Designing a minibinder for ribosome hibernation promoting factor

The target is ribosome hibernation promoting factor from Francisellaceae, a protein that helps bacteria keep idle ribosomes dormant.

Target sequence: MNIQITGRHVEVTDSIKNYVNEKVGKVEHYFDNITSTKVILDVEKDHQVAEAIVTVPGSEFVAKAEDKDLYAAIDMLEDKLARQLKKHKDKMRCNHGE

The site is mostly helical, with two tyrosines amid polar and charged side chains. The 76-residue binder meets it with two helices.

Starting binder: GLSLKEQKQAVRRAQRAMFRATDAIMALLKRMLKENPGRRRELERAMRMTKRAHEGMMKFLSGLEDMVVEAMDALD

The two are predicted to dock like this:
Amino acid sequence: MNIQITGRHVEVTDSIKNYVNEKVGKVEHYFDNITSTKVILDVEKDHQVAEAIVTVPGSEFVAKAEDKDLYAAIDMLEDKLARQLKKHKDKMRCNHGE
Amino acid sequence: GLSLKEQKQAVRRAQRAMFRATDAIMALLKRMLKENPGRRRELERAMRMTKRAHEGMMKFLSGLEDMVVEAMDALD
Repeated sequence: MNIQITGRHVEVTDSIKNYVNEKVGKVEHYFDNITSTKVILDVEKDHQVAEAIVTVPGSEFVAKAEDKDLYAAIDMLEDKLARQLKKHKDKMRCNHGE
Repeated sequence: GLSLKEQKQAVRRAQRAMFRATDAIMALLKRMLKENPGRRRELERAMRMTKRAHEGMMKFLSGLEDMVVEAMDALD
């Protein structure tokens, strides 16, 4: 998966890039048809912010998480994305029978 | 005992600590290299060893997290 990573008020170091790829890259475990993934890292007031925009055919999923620790924000972002994508996949299965 | 959710979070705390530790060690080695250019070969080897150790531990911790997540999914 090719993840576009943008830092707004935060330097995207190699460590941060690798962590994003490790964590957000796992969303393919939950959903097969991802066409693009963008991650935006920022600082809002005193919090580190991680936002993701995941595109699949016909839909776009946006998740945002924040924490005092950027790596923890990225962990939370993965959880939010996984929940949305799993729910979308389950909805697709429920629609096939009618 | 720890719940599966608590186990997942414990693995994640370990992952974050490993990334922070690797960053600190690499920053120290780069500073030592700037201050001690005659030790370049030794310090560059230490940097490579640090990266290798990090990759190994992260592969292990990622596998542990995957095991916990798979167990959590099986309960759904």

Binder helix 1 covers target Tyr19, Tyr71 and an acidic patch comprising Asp69, Asp75, Glu78 and Asp79, while helix 2 faces target Glu22, Lys23 and Lys26. All structures and outcomes here are model predictions, not experimental results. Mutations are always in the binder, and each variant is compared with the parent sequence, meaning the best design so far.

1. Here Ser62 to Gln is examined, replacing a helix 2 residue that hydrogen-bonds to target Glu22 and Lys26. Predicted binding is diminished. Gln62 only grazes those residues, suggesting that the longer side chain cannot position its polar group as well.

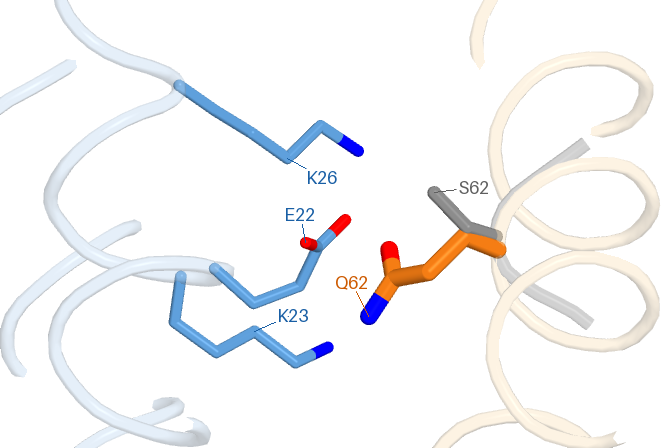
Ser62 to Gln, with the old side chain gray, the new one orange, and target Glu22, Lys23 and Lys26 blue. In every panel, a dashed line is a polar contact in that particular model; a bond that most other predictions lack is treated as absent in the text.

2. This variant combines Gln15 to Tyr, Phe19 to Leu, Glu65 to Arg and Asp66 to Trp. On helix 1, Gln15 hydrogen-bonds to target Lys23, and Phe19 rests against target Asn18, Tyr19 and Tyr71. On helix 2, both acids pair with target Lys26, and Glu65 also with Lys23. Bearing these substitutions, the binder is predicted to bind far less strongly. No reliable complex emerges. Losing the lysines' acidic partners is one plausible cause.

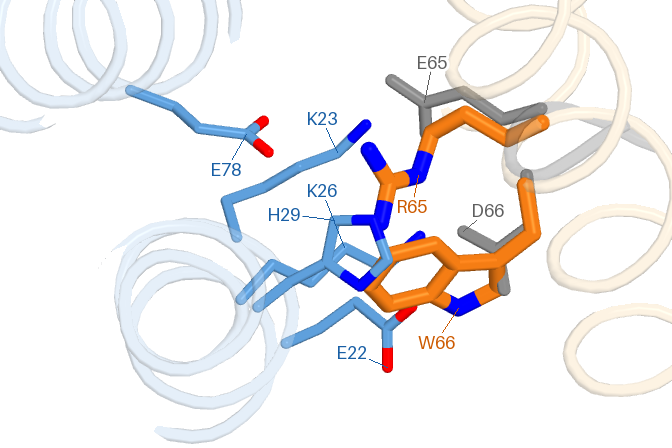
Glu65 to Arg and Asp66 to Trp, laid onto the parent's pose near target Glu22, Lys23 and Lys26.

3. Met58 to Arg changes a helix 2 residue with no lasting target contact. The Arg58 form is predicted to grip more tightly and becomes the parent sequence. Arginine lies against target Glu22 and forms a salt bridge, which probably explains the gain.

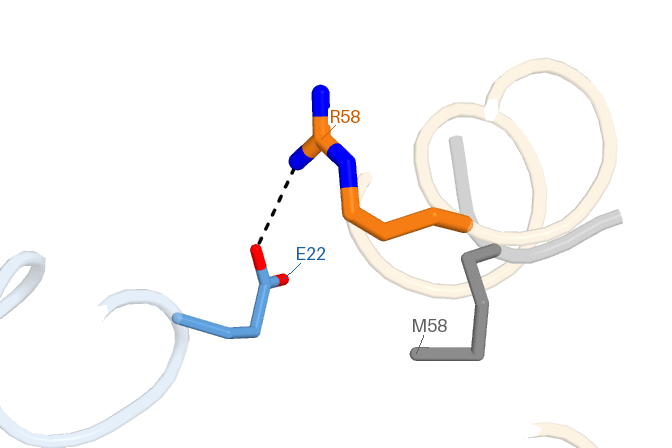
Met58 to Arg beside target Glu22.

4. Here Arg16 to Val is examined, on helix 1, where arginine forms salt bridges with target Asp69 and Asp75 and touches Tyr71 and Ala72. Modelled binding is diminished. Valine contacts target Tyr19 and Tyr71 but offers the acids no polar partner, a likely cost.

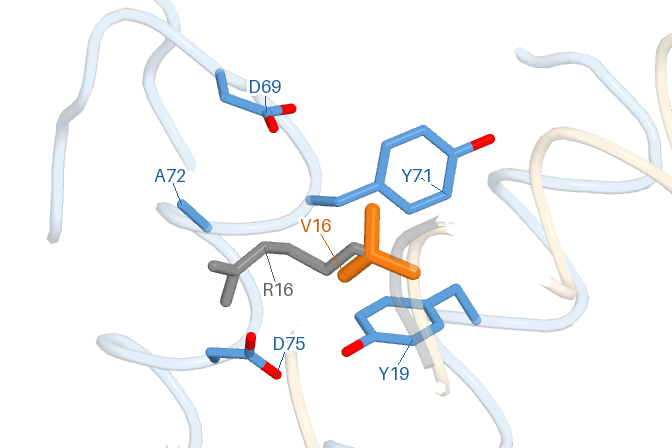
Arg16 to Val among target Tyr19, Asp69, Tyr71 and Asp75.

5. Arg16 to His replaces the same arginine, with its bridges to target Asp69 and Asp75. With this substitution, the binder is expected to bind more strongly, and His16 is kept. It fits against target Tyr19, Tyr71 and Ala72 and hydrogen-bonds to Tyr19 and Asp75. A compact ring that combines packing with hydrogen bonding seems to suit this spot better than arginine or valine.

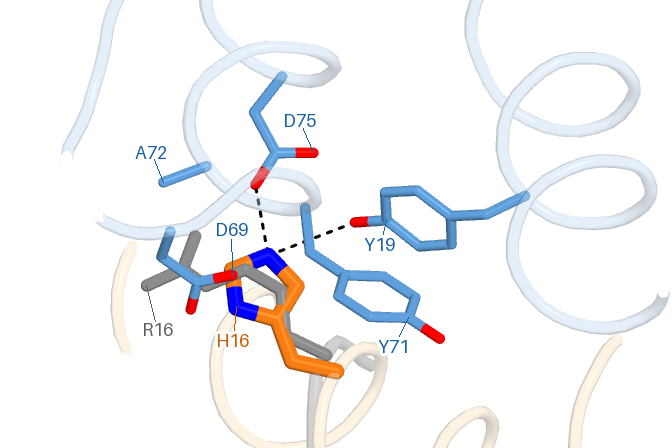
Arg16 to His among target Tyr19, Tyr71, Ala72 and Asp75.

6. Arg12 to Asp, His16 to Arg, Phe19 to Leu and Lys30 to Ile all alter helix 1. Arg12 pairs with target Asp75, Glu78 and Asp79, His16 and Phe19 touch both target tyrosines, and Lys30 pairs with target Asp14. This form is predicted to grip far less tightly. Asp12 reaches target Lys23 but sits among like charges, Arg16 loses target Tyr19, Leu19 keeps only the tyrosines, and Ile30 has no steady partner. Repulsion at Asp12 probably contributes, though it is not tested alone.

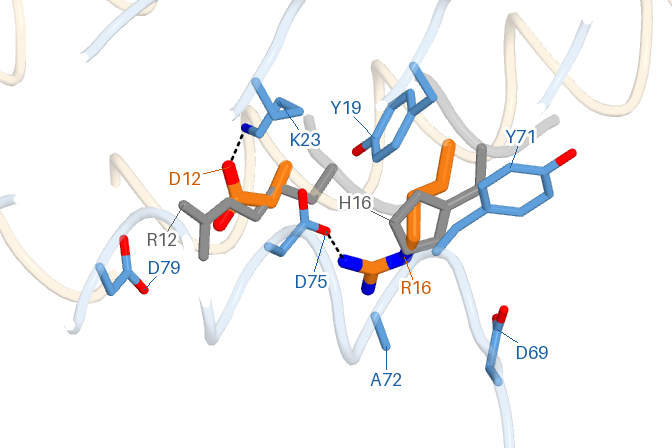
Arg12 to Asp and His16 to Arg near target Lys23, Tyr71, Asp75 and Asp79.

7. Here His16 to Tyr and Phe19 to Ala are examined, replacing two rings that lie against target Tyr19 and Tyr71. Computed binding is greatly diminished. The binder has no dependable placement, so crowding at position 16 and lost packing at 19 are only guesses.

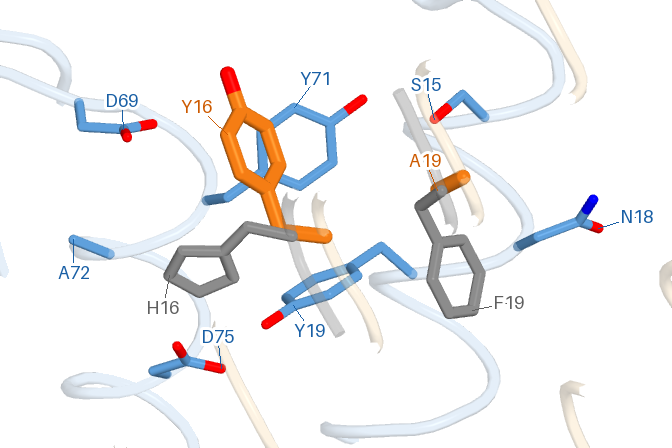
His16 to Tyr and Phe19 to Ala near target Tyr19, Tyr71 and Asp75.

8. Phe19 to Asn comes with Met47 to Ile. Phe19 touches target Asn18, Tyr19, Glu22 and Tyr71 and has a backbone hydrogen bond with Ser15, while Met47 on helix 2 has no steady target contact. Bearing both, the binder is predicted to bind more strongly, and both carry forward. Asn19 sits against target Ser15 and Tyr71. Binder Gln15 takes over target Tyr19 from His16, and binder Arg20 settles against target Asp69, although binder Lys8 loses its salt bridge. A smaller residue 19 may let the helix seat better, but neither mutation is isolated.

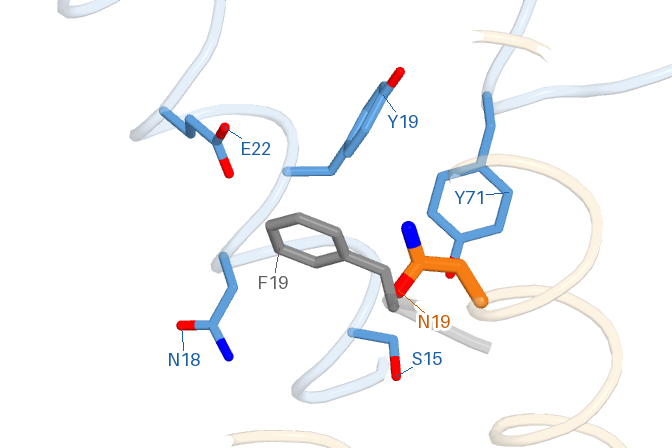
Phe19 to Asn near target Ser15, Asn18, Tyr19 and Tyr71.

9. This variant carries Arg13 to Leu, Asn19 to His, Lys59 to Asn and Met67 to Phe. Only Asn19 steadily touches the target, at Ser15 and Tyr71. The modelled grip is far looser. His19 keeps those contacts and adds target Tyr19, while binder Asp23 loses a hydrogen bond to target Tyr71. The contacts do not readily explain so large a drop.

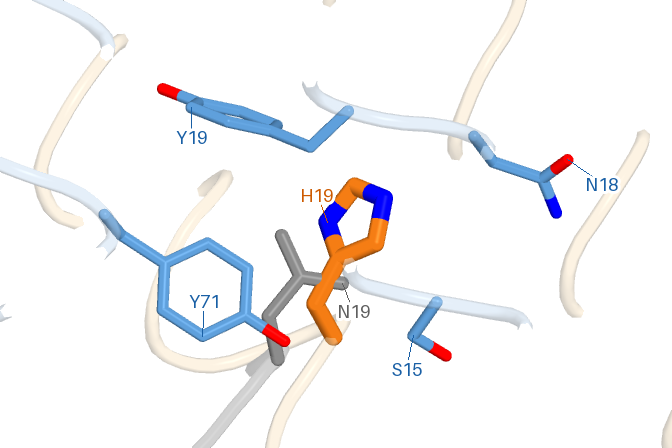
Asn19 to His near target Ser15, Tyr19 and Tyr71.

10. Here Gln15 to Glu, Met32 to Arg, Glu55 to Lys and Met67 to Lys are examined. Of these, only Gln15 engages the target, hydrogen-bonding to Tyr19 and Lys23. Predicted binding is essentially unaffected, so the parent sequence stays. Glu15 trades those bonds for a salt bridge to target Lys23 but lies near target Glu22, so gains and losses across the variant may cancel.

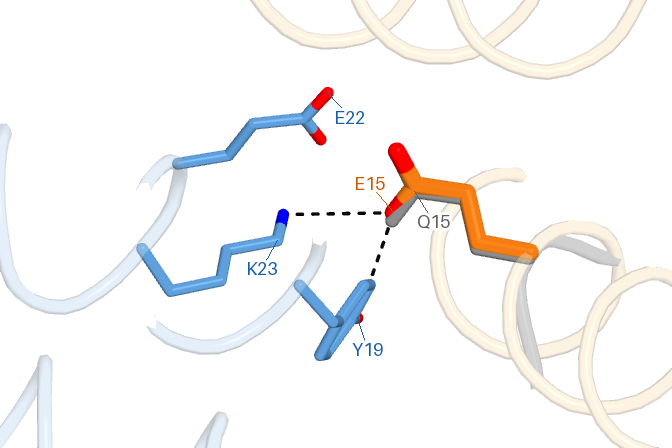
Gln15 to Glu near target Tyr19, Glu22 and Lys23.

11. Arg52 to Ala trims a helix 2 residue with no persistent target contact. With alanine there, the binder is expected to bind with about unchanged strength, and the mutation is not kept. Ala52 also finds no partner, consistent with a position outside the interface.

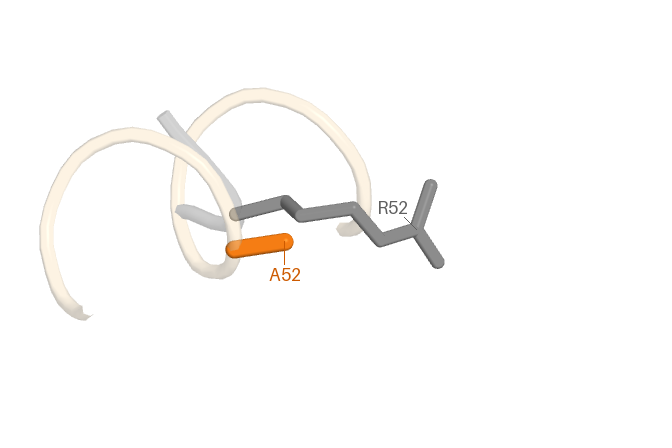
Arg52 to Ala, with no target residue close enough to draw.

12. Arg12 to Lys and Asn19 to Tyr alter the residues that meet, respectively, the target's acidic patch and its Ser15 and Tyr71. This form is predicted to grip far less tightly. Lys12 keeps a salt bridge only to target Asp79. Tyr19 on the binder adds packing, but binder Gln15 loses target Tyr19. Lysine probably spans several acids less well than arginine's broad guanidinium group, and the added bulk may also hurt.

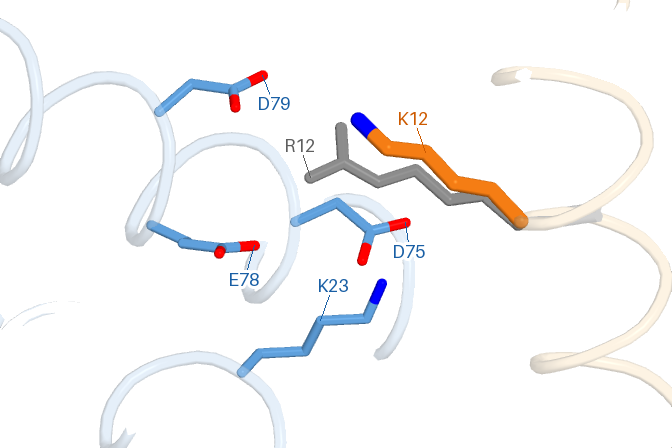
Arg12 to Lys near target Asp75, Glu78 and Asp79.

13. Here Gln15 to Trp, His16 to Gln, Arg58 to Leu and Glu65 to Tyr are examined. The first two residues hydrogen-bond to target Tyr19, Lys23 and Asp75 between them, and the other two form salt bridges with target Glu22, Lys23 and Lys26. Predicted binding is greatly diminished. No convincing arrangement is found, perhaps because both helices lose polar contacts at once.

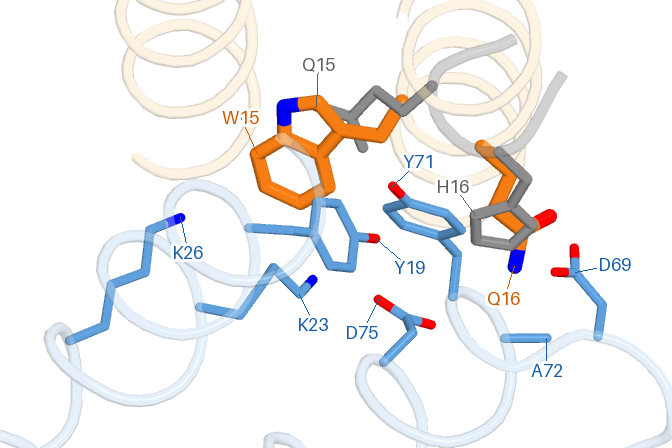
His16 to Gln and Gln15 to Trp near target Tyr19, Lys23, Tyr71 and Asp75.

14. Ile25 to Thr on helix 1 joins His54 to Asn, Leu64 to Ala and Met67 to Ala on helix 2. Only His54 has a steady target contact, with Ser15. Bearing these substitutions, the binder is predicted to bind more strongly and becomes the parent sequence. Asn54 hardly reaches target Ser15, and binder Arg58 loses its bridge to target Glu22, so the contacts leave the gain unexplained.

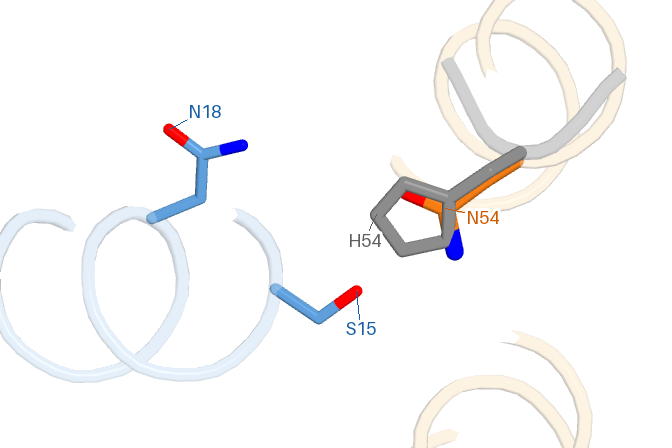
His54 to Asn near target Ser15 and Asn18.

15. Gln15 to Glu now appears alone, replacing the amide that hydrogen-bonds to target Tyr19 and Lys23. The Glu15 form has a weaker predicted grip. It still touches target Tyr19 and gains a salt bridge to Lys23, but loses the tyrosine hydrogen bond. That trade seems unfavorable, and the accompanying mutations or different parent may mask it in variant 10.

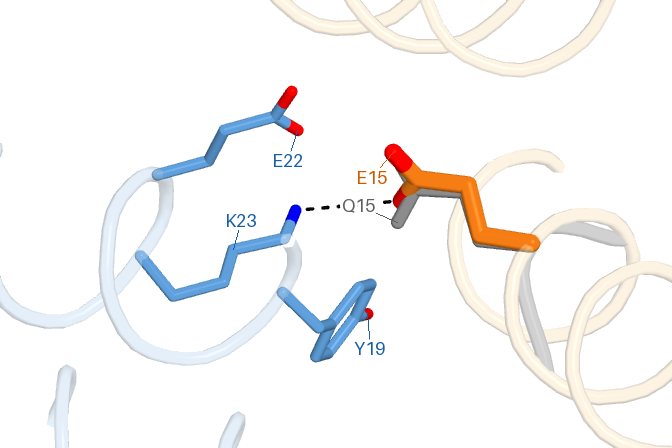
Gln15 to Glu beside target Tyr19, Glu22 and Lys23.

16. Here Arg20 to Tyr is examined, on helix 1, where arginine leans on target Asp69 and Tyr71 and forms a salt bridge with the former. Computed binding is diminished. Tyrosine keeps the packing and hydrogen-bonds to target Asp69, apparently a poor substitute for the charge pair.

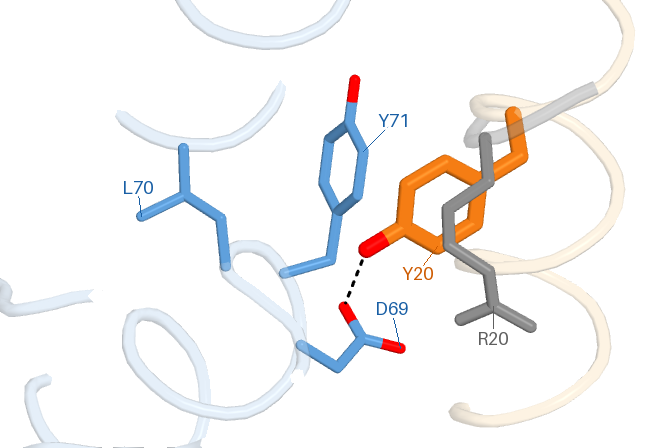
Arg20 to Tyr near target Asp69, Leu70 and Tyr71.

The best design is variant 14, predicted to bind far better than the start. It carries Arg16 to His, Phe19 to Asn, Ile25 to Thr, Met47 to Ile, His54 to Asn, Met58 to Arg, Leu64 to Ala and Met67 to Ala.

Final binder: GLSLKEQKQAVRRAQHAMNRATDATMALLKRMLKENPGRRRELERAIRMTKRANEGMRKFLSGAEDAVVEAMDALD

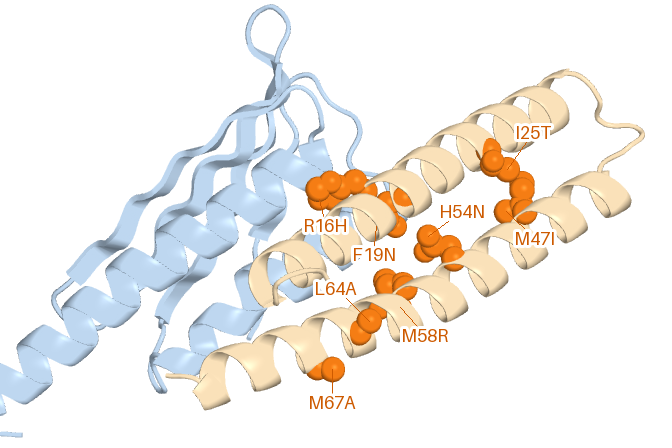
The final complex, with the target pale blue, the binder pale orange and side chains that differ from the start as orange spheres.

The predictions favor a polar interface carried mainly by binder helix 1. Arg12 and Arg20 meet the target's acids, neutral Gln15 bonds to target Tyr19 and Lys23, and His16 combines ring packing with a hydrogen bond to target Asp75. Binder Asp23 bonds to target Thr13, Ser15 and Tyr71. A small polar residue appears to suit position 19, though it is never changed alone. On helix 2, the predictions favor arginine over methionine at 58, a short serine at 62, and probably acids at 65 and 66 facing the target's lysines. They argue against valine at 16, tyrosine at 20, glutamine at 62, an acid at 15 and probably at 12, and replacing several polar contacts at once with bulky or hydrophobic side chains.